A minibinder against a Bacillota GCN5-related N-acetyltransferase

The starting design is a 71-residue minibinder that meets its target, a GCN5-related N-acetyltransferase from Bacillota, with two helices and a loop.

Target: MNLRDIKEGDAGQILELVKICGPYVAPYNVYAYWILENYYSSTCKVVEDLNRIIGYVSGMPSVDKGTLFIWQICVHNDYRGKGVATLLLDSLFKKAKEYMFEKIELSISESNYASQKLFKNYSEKNNLKIIEINRCVFGDITEIVYEISLT

Starting design: EKRLLSREEIVYQLNKLFKLTIRRYSRNGGSSKEELEKEVGKILTFLRENASESEQKKLTSAFYSFFLGRN

Structure prediction before any mutation:
């Protein structure tokens, strides 16, 4: 397995991975992933195995000073339990600190217990403070907004 | 005389759009959905008028996917 930054040409494979990562990671138009590879490549990571993207995380700098937003993270079902999500987060958090971000913001569905546990456990293991700062409603779904301090 | 936006200027506008999209209901009593949609529309119009023609199409399609749920 090989961890790297997203690069030009990745958008199609990332979309195909996201399509099979439901229900909490919604696929968007391929040009959304083109935006990531073209404008946000330094804050988006993938894990490859046998020339296939099997894990992905996207981050986008916020206009809020010092804030990086995590938009999506997903790992192929056949690669669960192998530390792929931790590899993705380690790389992204290292890049966020390198770029002097002070905090990470993300939203997680209220019913997505696995993702909530992933970020809470990751934060605890790395001595990072995580707090709920808001809840947002999108149709029938409530998203919990978390802030993770990188100081 | 108009000039095309630099890549950095485009990224700044994209950051504003993503923040608005993510936070549309985050303000406690301060912004309606209609007000947020108006602000998104202003940014999209600015990008369409000032980005290259090749970028305009892709940016438009991406943001319709983010905001309106279109394919």
């Amino acid at each position: 397995m090989n961890l790297r930054d997203i690069k030009e040409g990745d958008a199609g494979q990332i979309l195909e991975l996201v399509k099979i990562c439901g229900p909490y990671v919604a696929p968007y138009n391929v040009y959304a992933y083109w935006i990531l590879e073209n404008y946000y490549s330094s804050t988006c990571k993938v894990v490859e195995d046998l020339n296939r993207i099997i894990g992905y995380v996207s981050g986008m700098p916020s206009v809020d000073k010092g804030t990086l937003f995590i938009w999506q993270i997903c790992v192929h079902n056949d690669y669960r339990g192998k530390g792929v999500a931790t590899l993705l987060l380690d790389s992204l958090f290292k890049k966020a600190k390198e770029y002097m971000f002070e905090k990470i913001e993300l939203s997680i569905s209220e019913s997505n217990y696995a993702s909530q546990k992933l970020f809470k456990n990751y934060s605890e293991k790395n001595n990072l403070k995580i707090i709920e700062i808001n809840r947002c409603v999108f149709g029938d779904i409530t998203e919990i907004v978390y802030e993770i301090s990188l100081t | 005389e108009k000039r095309l936006l630099s890549r950095e200027e485009i990224v700044y506008q994209l950051n504003k759009l993503f923040k608005l999209t993510i936070r549309r209901y985050s303000r406690n009593g301060g912004s309606s959905k209609e007000e947020l949609e108006k602000e998104v529309g202003k940014i999209l119009t600015f990008l369409r008028e000032n980005a290259s023609e090749s970028e305009q199409k892709k940016l438009t399609s991406a943001f319709y996917s983010f905001f309106l749920g279109r394919n």

Binder helix 1 runs past the target's Tyr39 and Tyr40 toward Val63. The following loop reaches the target's Asp64, Glu105 and Phe138, while helix 3 lies against its Tyr31, Trp34 and Ile35. All structures and effects described here are computed, not measured. Each trial mutates the current lead, the best design so far, and is compared with it.

1. The trial tests p.Arg7Lys/p.Asn15Pro, and the result is predicted to bind far more loosely than the starting design. No reliable pose emerges. In helix 1, Arg7 originally hydrogen-bonds to the backbone of target Asn38, and Asn15 to target Tyr40 and the Pro61 backbone. Proline cannot donate such bonds and may distort the helix, although Lys7 could share the blame.

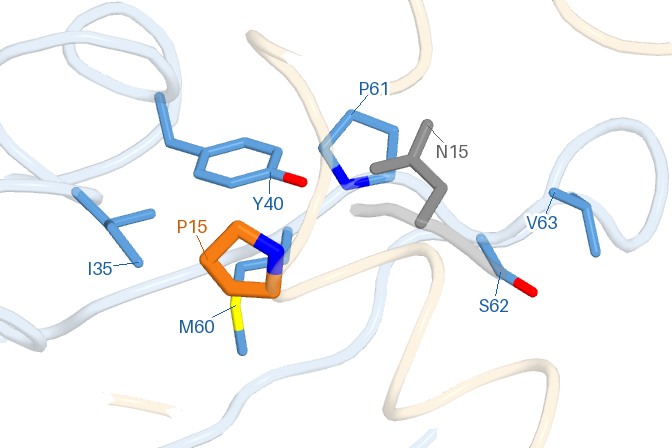
Here p.Asn15Pro is overlaid on the earlier pose near target Tyr40 and Pro61, with the old side chain gray, the new one orange and target residues blue. Here and below, any dashes link polar atoms that lie close in one sampled model; the text counts only contacts that most of the models share.

2. Variant p.Ile10Val/p.Asn15Ile is modelled as a severely compromised binder, again without a dependable pose. Valine shortens a side chain that rests on target Tyr39, while isoleucine removes the amide of Asn15. Both failures alter Asn15, suggesting that its hydrogen bonding matters.

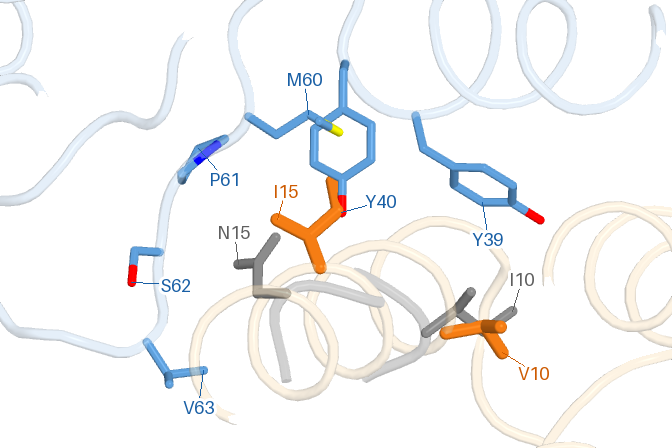
Mutations p.Ile10Val/p.Asn15Ile are overlaid on the earlier pose beside target Tyr39, Tyr40 and Pro61.

3. Here is what p.Val11Lys/p.Lys19Asp does: it raises predicted affinity. Binder position 11 moves from target Tyr39 to Tyr40 and Pro61. Position 19 trades a salt bridge with target Asp64 for hydrogen bonds to Ser62 and the Val63 backbone, and binder Arg23 also gains a bond to Ser62. A short acceptor may suit this loop, though neither mutation is tested alone. Both enter the current lead.

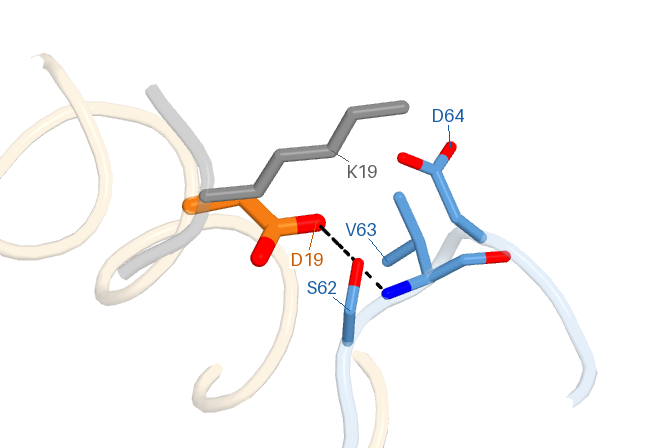
Mutation p.Lys19Asp is shown with target Ser62, Val63 and Asp64.

4. With p.Tyr25Pro/p.Ser26Leu, the binder is predicted to hold about as tightly as the current lead. In the binder's loop, Pro25 keeps only Phe138 among tyrosine's target partners. Leu26 gives up serine's hydrogen bond to target Glu105 but nestles against Phe69, Phe138 and Val145. Gains and losses may cancel, and the lead stays.

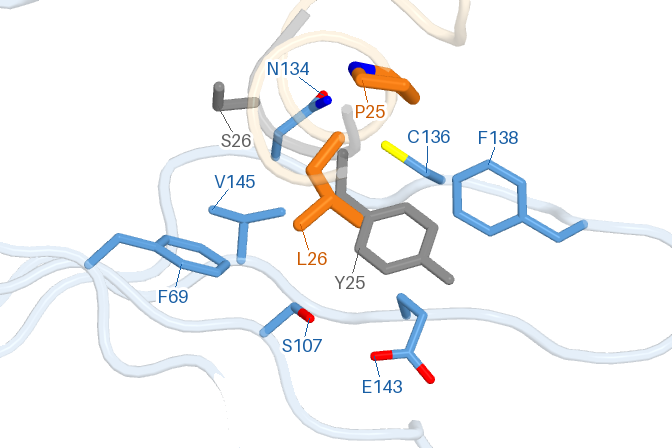
Mutations p.Tyr25Pro/p.Ser26Leu appear among target Phe69, Phe138, Glu143 and Val145.

5. Variant p.Lys11Phe/p.Ser65Tyr behaves as a weaker binder in the prediction. Phe11 adds target Tyr39 to lysine's contacts, and Tyr65 in helix 3 touches target Asn29 just as serine does. These contacts do not explain the decline.

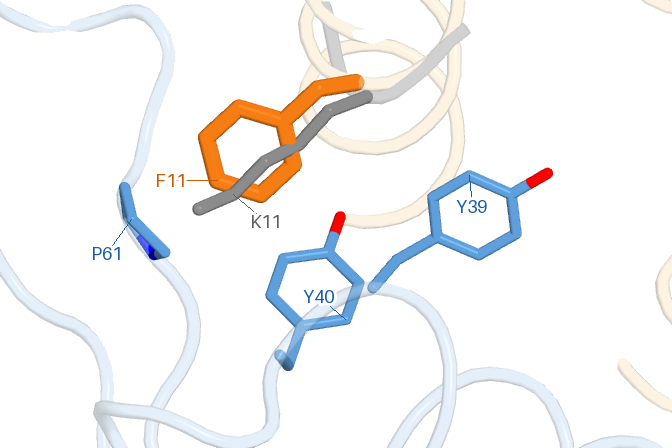
Mutation p.Lys11Phe is shown against target Tyr39, Tyr40 and Pro61.

6. The effect of p.Leu59Ile/p.Gly69Gln is a large rise in predicted affinity. Ile59 meets target Ile35 as leucine does, and Gln69 has no lasting contact where glycine grazes target Tyr28. Elsewhere, binder Arg27 gains a salt bridge to target Asp64, and binder Glu55 reaches target Trp34. The local contacts hardly explain so large a gain; replacing flexible glycine may steady helix 3. Both mutations are kept.

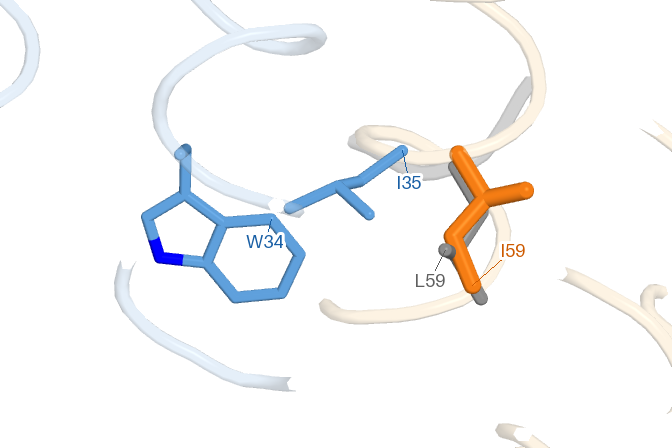
Mutation p.Leu59Ile is shown beside target Trp34 and Ile35.

7. The pair under evaluation is p.Arg23Thr/p.Lys58Ala, and it is expected to bind far more loosely than the current lead. Binder Arg23 forms salt bridges with target Asp64 and Glu105 and a hydrogen bond with Ser62; threonine retains only its contact with Phe69. Ala58 still touches target Tyr31 and Trp34, so the lost charge pairing is the likelier cause.

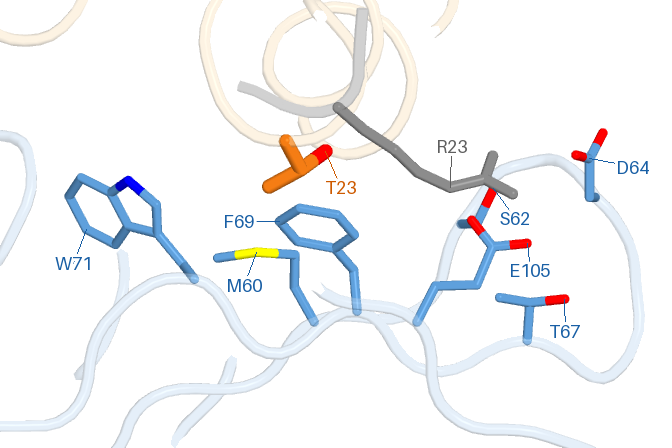
Mutation p.Arg23Thr is shown with target Ser62, Asp64, Phe69 and Glu105.

8. Variant p.Arg7Phe/p.Arg23Glu/p.Ser61His is computed to be a badly compromised binder, with no trustworthy pose. Glu23 would put negative charge beside target Asp64 and Glu105, where repulsion is plausible. However, Phe7 also forfeits the bond to target Asn38, and His61 adds bulk beside target Tyr31.

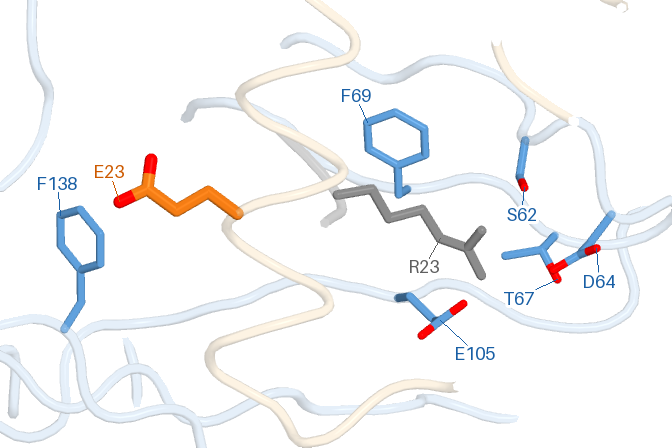
Mutation p.Arg23Glu is overlaid on the earlier pose near target Asp64 and Glu105.

9. Introducing p.Ile10Met/p.Lys11Phe/p.Ser26Thr leaves predicted affinity about unchanged. Met10 stays on target Tyr39. Phe11 loses lysine's hydrogen bond to that residue's backbone but adds target Pro61, while Thr26 exchanges a bond to target Glu105 for contact with Phe69 and Val145. The lead stays. Phe11 seems tolerable here, which casts suspicion on Tyr65 in trial 5.

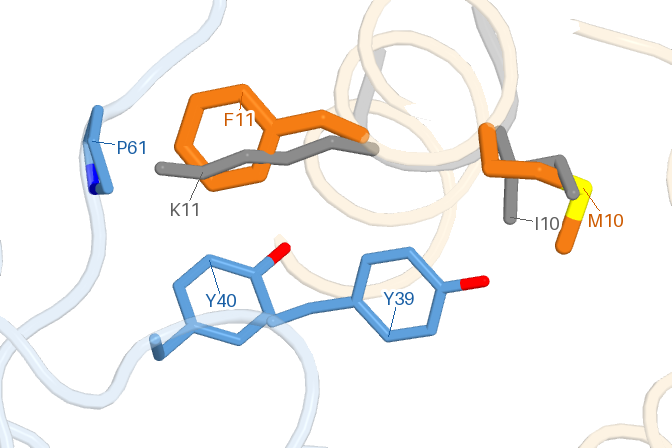
Mutations p.Ile10Met/p.Lys11Phe are shown with target Tyr39, Tyr40 and Pro61.

10. Next, p.Tyr25Pro/p.Ser26Leu returns on the newer lead and is predicted to bind about as tightly as that lead. Leu26 takes over tyrosine's contacts with target Asn134, Cys136 and Glu143, while Pro25 touches Phe138. Bonds from binder Ser26 to target Glu105 and binder Asp19 to target Ser62 disappear. This looks like another even exchange, and it is not kept.

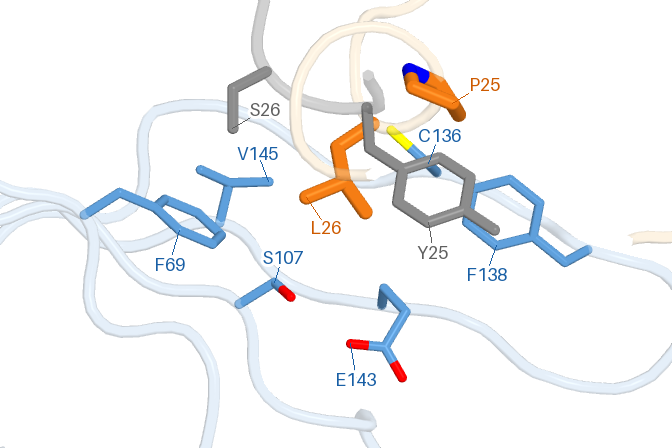
Mutations p.Tyr25Pro/p.Ser26Leu appear near target Cys136, Phe138 and Glu143, with the old binder overlaid on the new pose.

11. Variant p.Lys11Val/p.Phe66Leu is modelled as roughly equivalent to the current lead, which stays. Val11 keeps only its packing against target Tyr39. Leu66 in helix 3 loses target Ala32 but retains Tyr28 and Trp71, so an aromatic ring seems unnecessary there. The tolerated return to Val11 also hints that Asp19 drives the gain in trial 3.

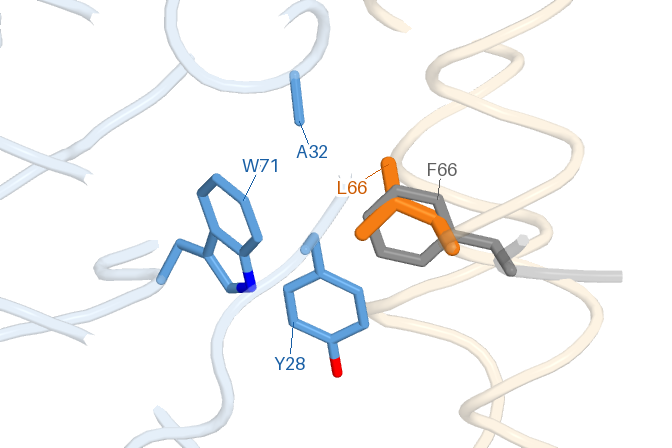
Mutation p.Phe66Leu is shown among target Tyr28, Ala32 and Trp71.

12. What p.Lys11Tyr/p.Asn15Trp does is lower predicted affinity sharply, leaving no reliable pose. Two large rings replace binder residues that hydrogen-bond to target Tyr39 and Tyr40. Since position 11 has accepted phenylalanine and valine, losing Asn15 is the stronger suspect.

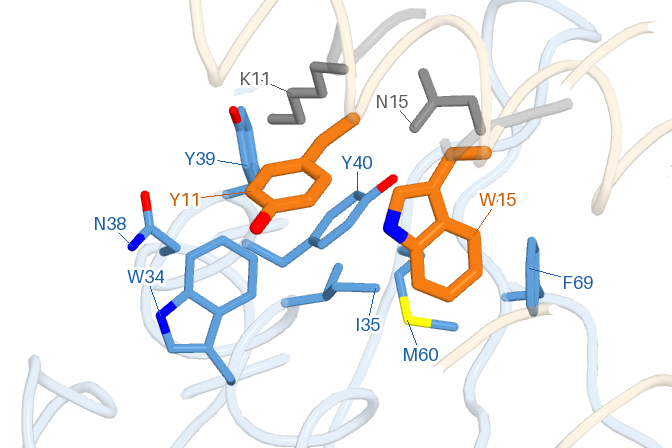
Mutations p.Lys11Tyr/p.Asn15Trp are overlaid on the earlier pose around target Tyr39, Tyr40 and Met60.

13. This trial evaluates p.Asp19Tyr/p.Lys58Phe, giving a far looser predicted binder that lacks a dependable pose. Tyrosine probably cannot reproduce the close bonds from binder Asp19 to target Ser62 and Val63. Phe58 may also crowd target Tyr31 and Trp34, against which lysine lies. The two effects cannot be separated.

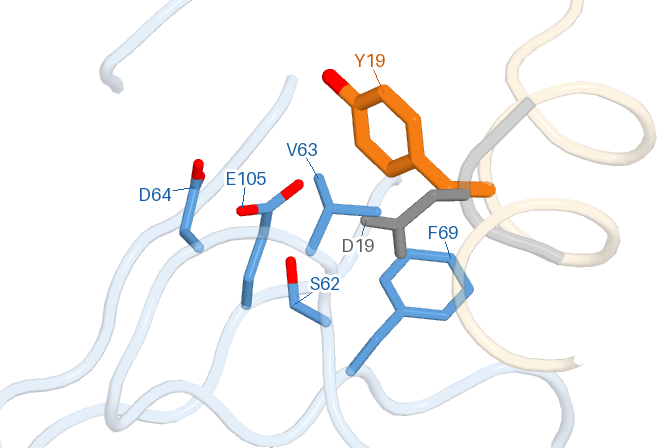
Mutation p.Asp19Tyr is shown near target Ser62, Val63 and Asp64.

14. Variant p.Asn15Trp/p.Arg23Leu comes out as a weaker predicted binder, and its pose shifts. Trp15 abandons the bonds to target Tyr40 for contact with Met60, Ser62, Val63 and Phe69. Leu23 loses both salt bridges and settles against target Met60, Phe69 and Trp71. Tryptophan can thus be accommodated, but the added packing apparently fails to replace the polar bonds.

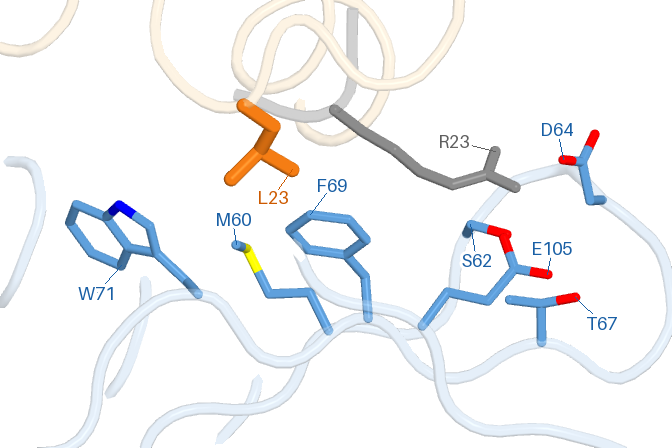
Mutation p.Arg23Leu is shown with target Met60, Asp64, Phe69, Trp71 and Glu105.

15. Introducing p.Tyr25Pro/p.Asn28Pro/p.Phe66Met raises predicted affinity. Pro25 preserves tyrosine's backbone bond to target Asn134 and its contact with Cys136. Pro28 only brushes target Asn134, where asparagine has no stable partner, and Met66 keeps all of phenylalanine's neighbours. Binder Phe18, Arg24 and Arg70 newly engage target Trp71, Phe138 and Glu143, respectively. The prolines may stiffen the loop favourably, but no mutation is isolated. All three are kept.

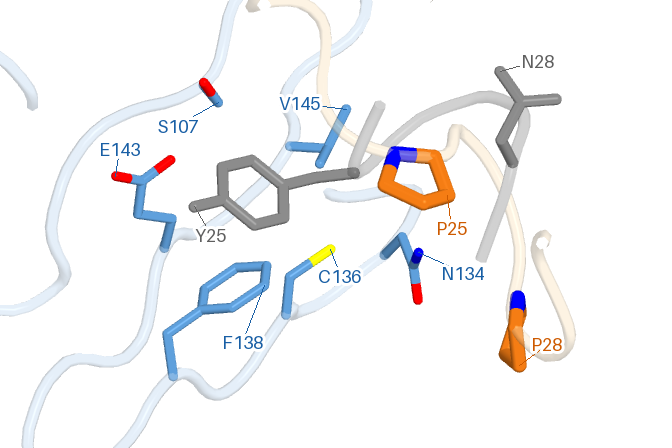
Mutations p.Tyr25Pro/p.Asn28Pro are shown near target Asn134, Cys136 and Phe138.

16. With p.Ser26Pro/p.Glu55Tyr, the binder is predicted to hold more loosely than the current lead. Tyr55 still lies against target Trp34 and Tyr39 but lacks glutamate's hydrogen bond to Tyr39. Pro26 loses serine's faint contacts, and neighbouring Pro25 loses its backbone bond to target Asn134, perhaps because consecutive prolines overconstrain the loop. Either mutation could be responsible.

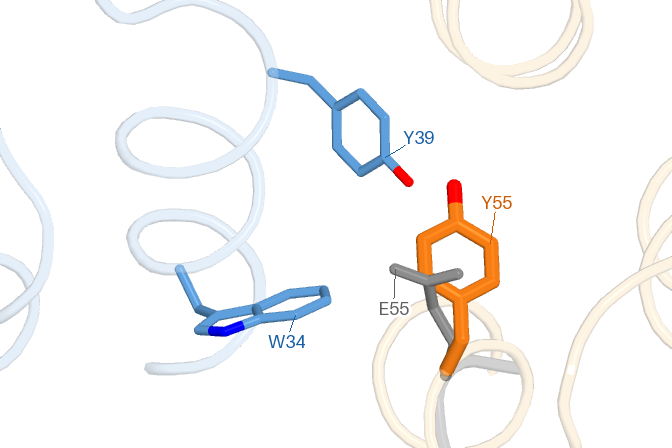
Mutation p.Glu55Tyr is shown beside target Trp34 and Tyr39.

The best design is the one from trial 15, carrying p.Val11Lys/p.Lys19Asp/p.Tyr25Pro/p.Asn28Pro/p.Leu59Ile/p.Phe66Met/p.Gly69Gln. It is predicted to bind far better than the starting design, with a confidently modelled interface.

Final design: EKRLLSREEIKYQLNKLFDLTIRRPSRPGGSSKEELEKEVGKILTFLRENASESEQKKITSAFYSMFLQRN

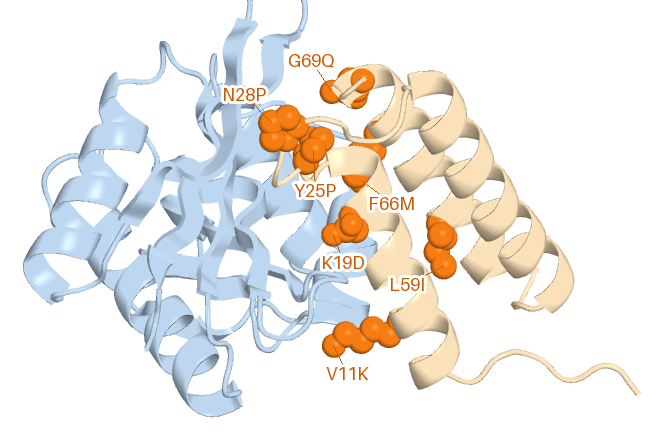
The final complex shows the target in pale blue, the binder in pale orange and side chains that differ from the start as orange spheres.

For this target, the predictions favor specific polar partners around a hydrophobic centre, though every trial combines mutations. On the binder, they favor a small amide at 15 for target Tyr40, a short acceptor at 19 for target Ser62, and arginine at 23 for target Asp64 and Glu105. Binder Leu14, Phe18, Ile22, Ile59 and Met66 cover the nonpolar surface around target Ile35 and Trp71. Binder Arg7, Glu55 and Lys58 line the target helix bearing Trp34 and Tyr39, and are best retained.

The predictions also favor glutamine over glycine at binder position 69 alongside Ile59, and prolines at 25 and 28 alongside Met66. Positions 11 and 66 accept several side chains. The changes to avoid are replacing Asn15 or Arg23 with hydrophobic residues, facing the target's acidic pair with another acid, and placing bulky rings at 19 and 58 or proline at 26 together with tyrosine at 55.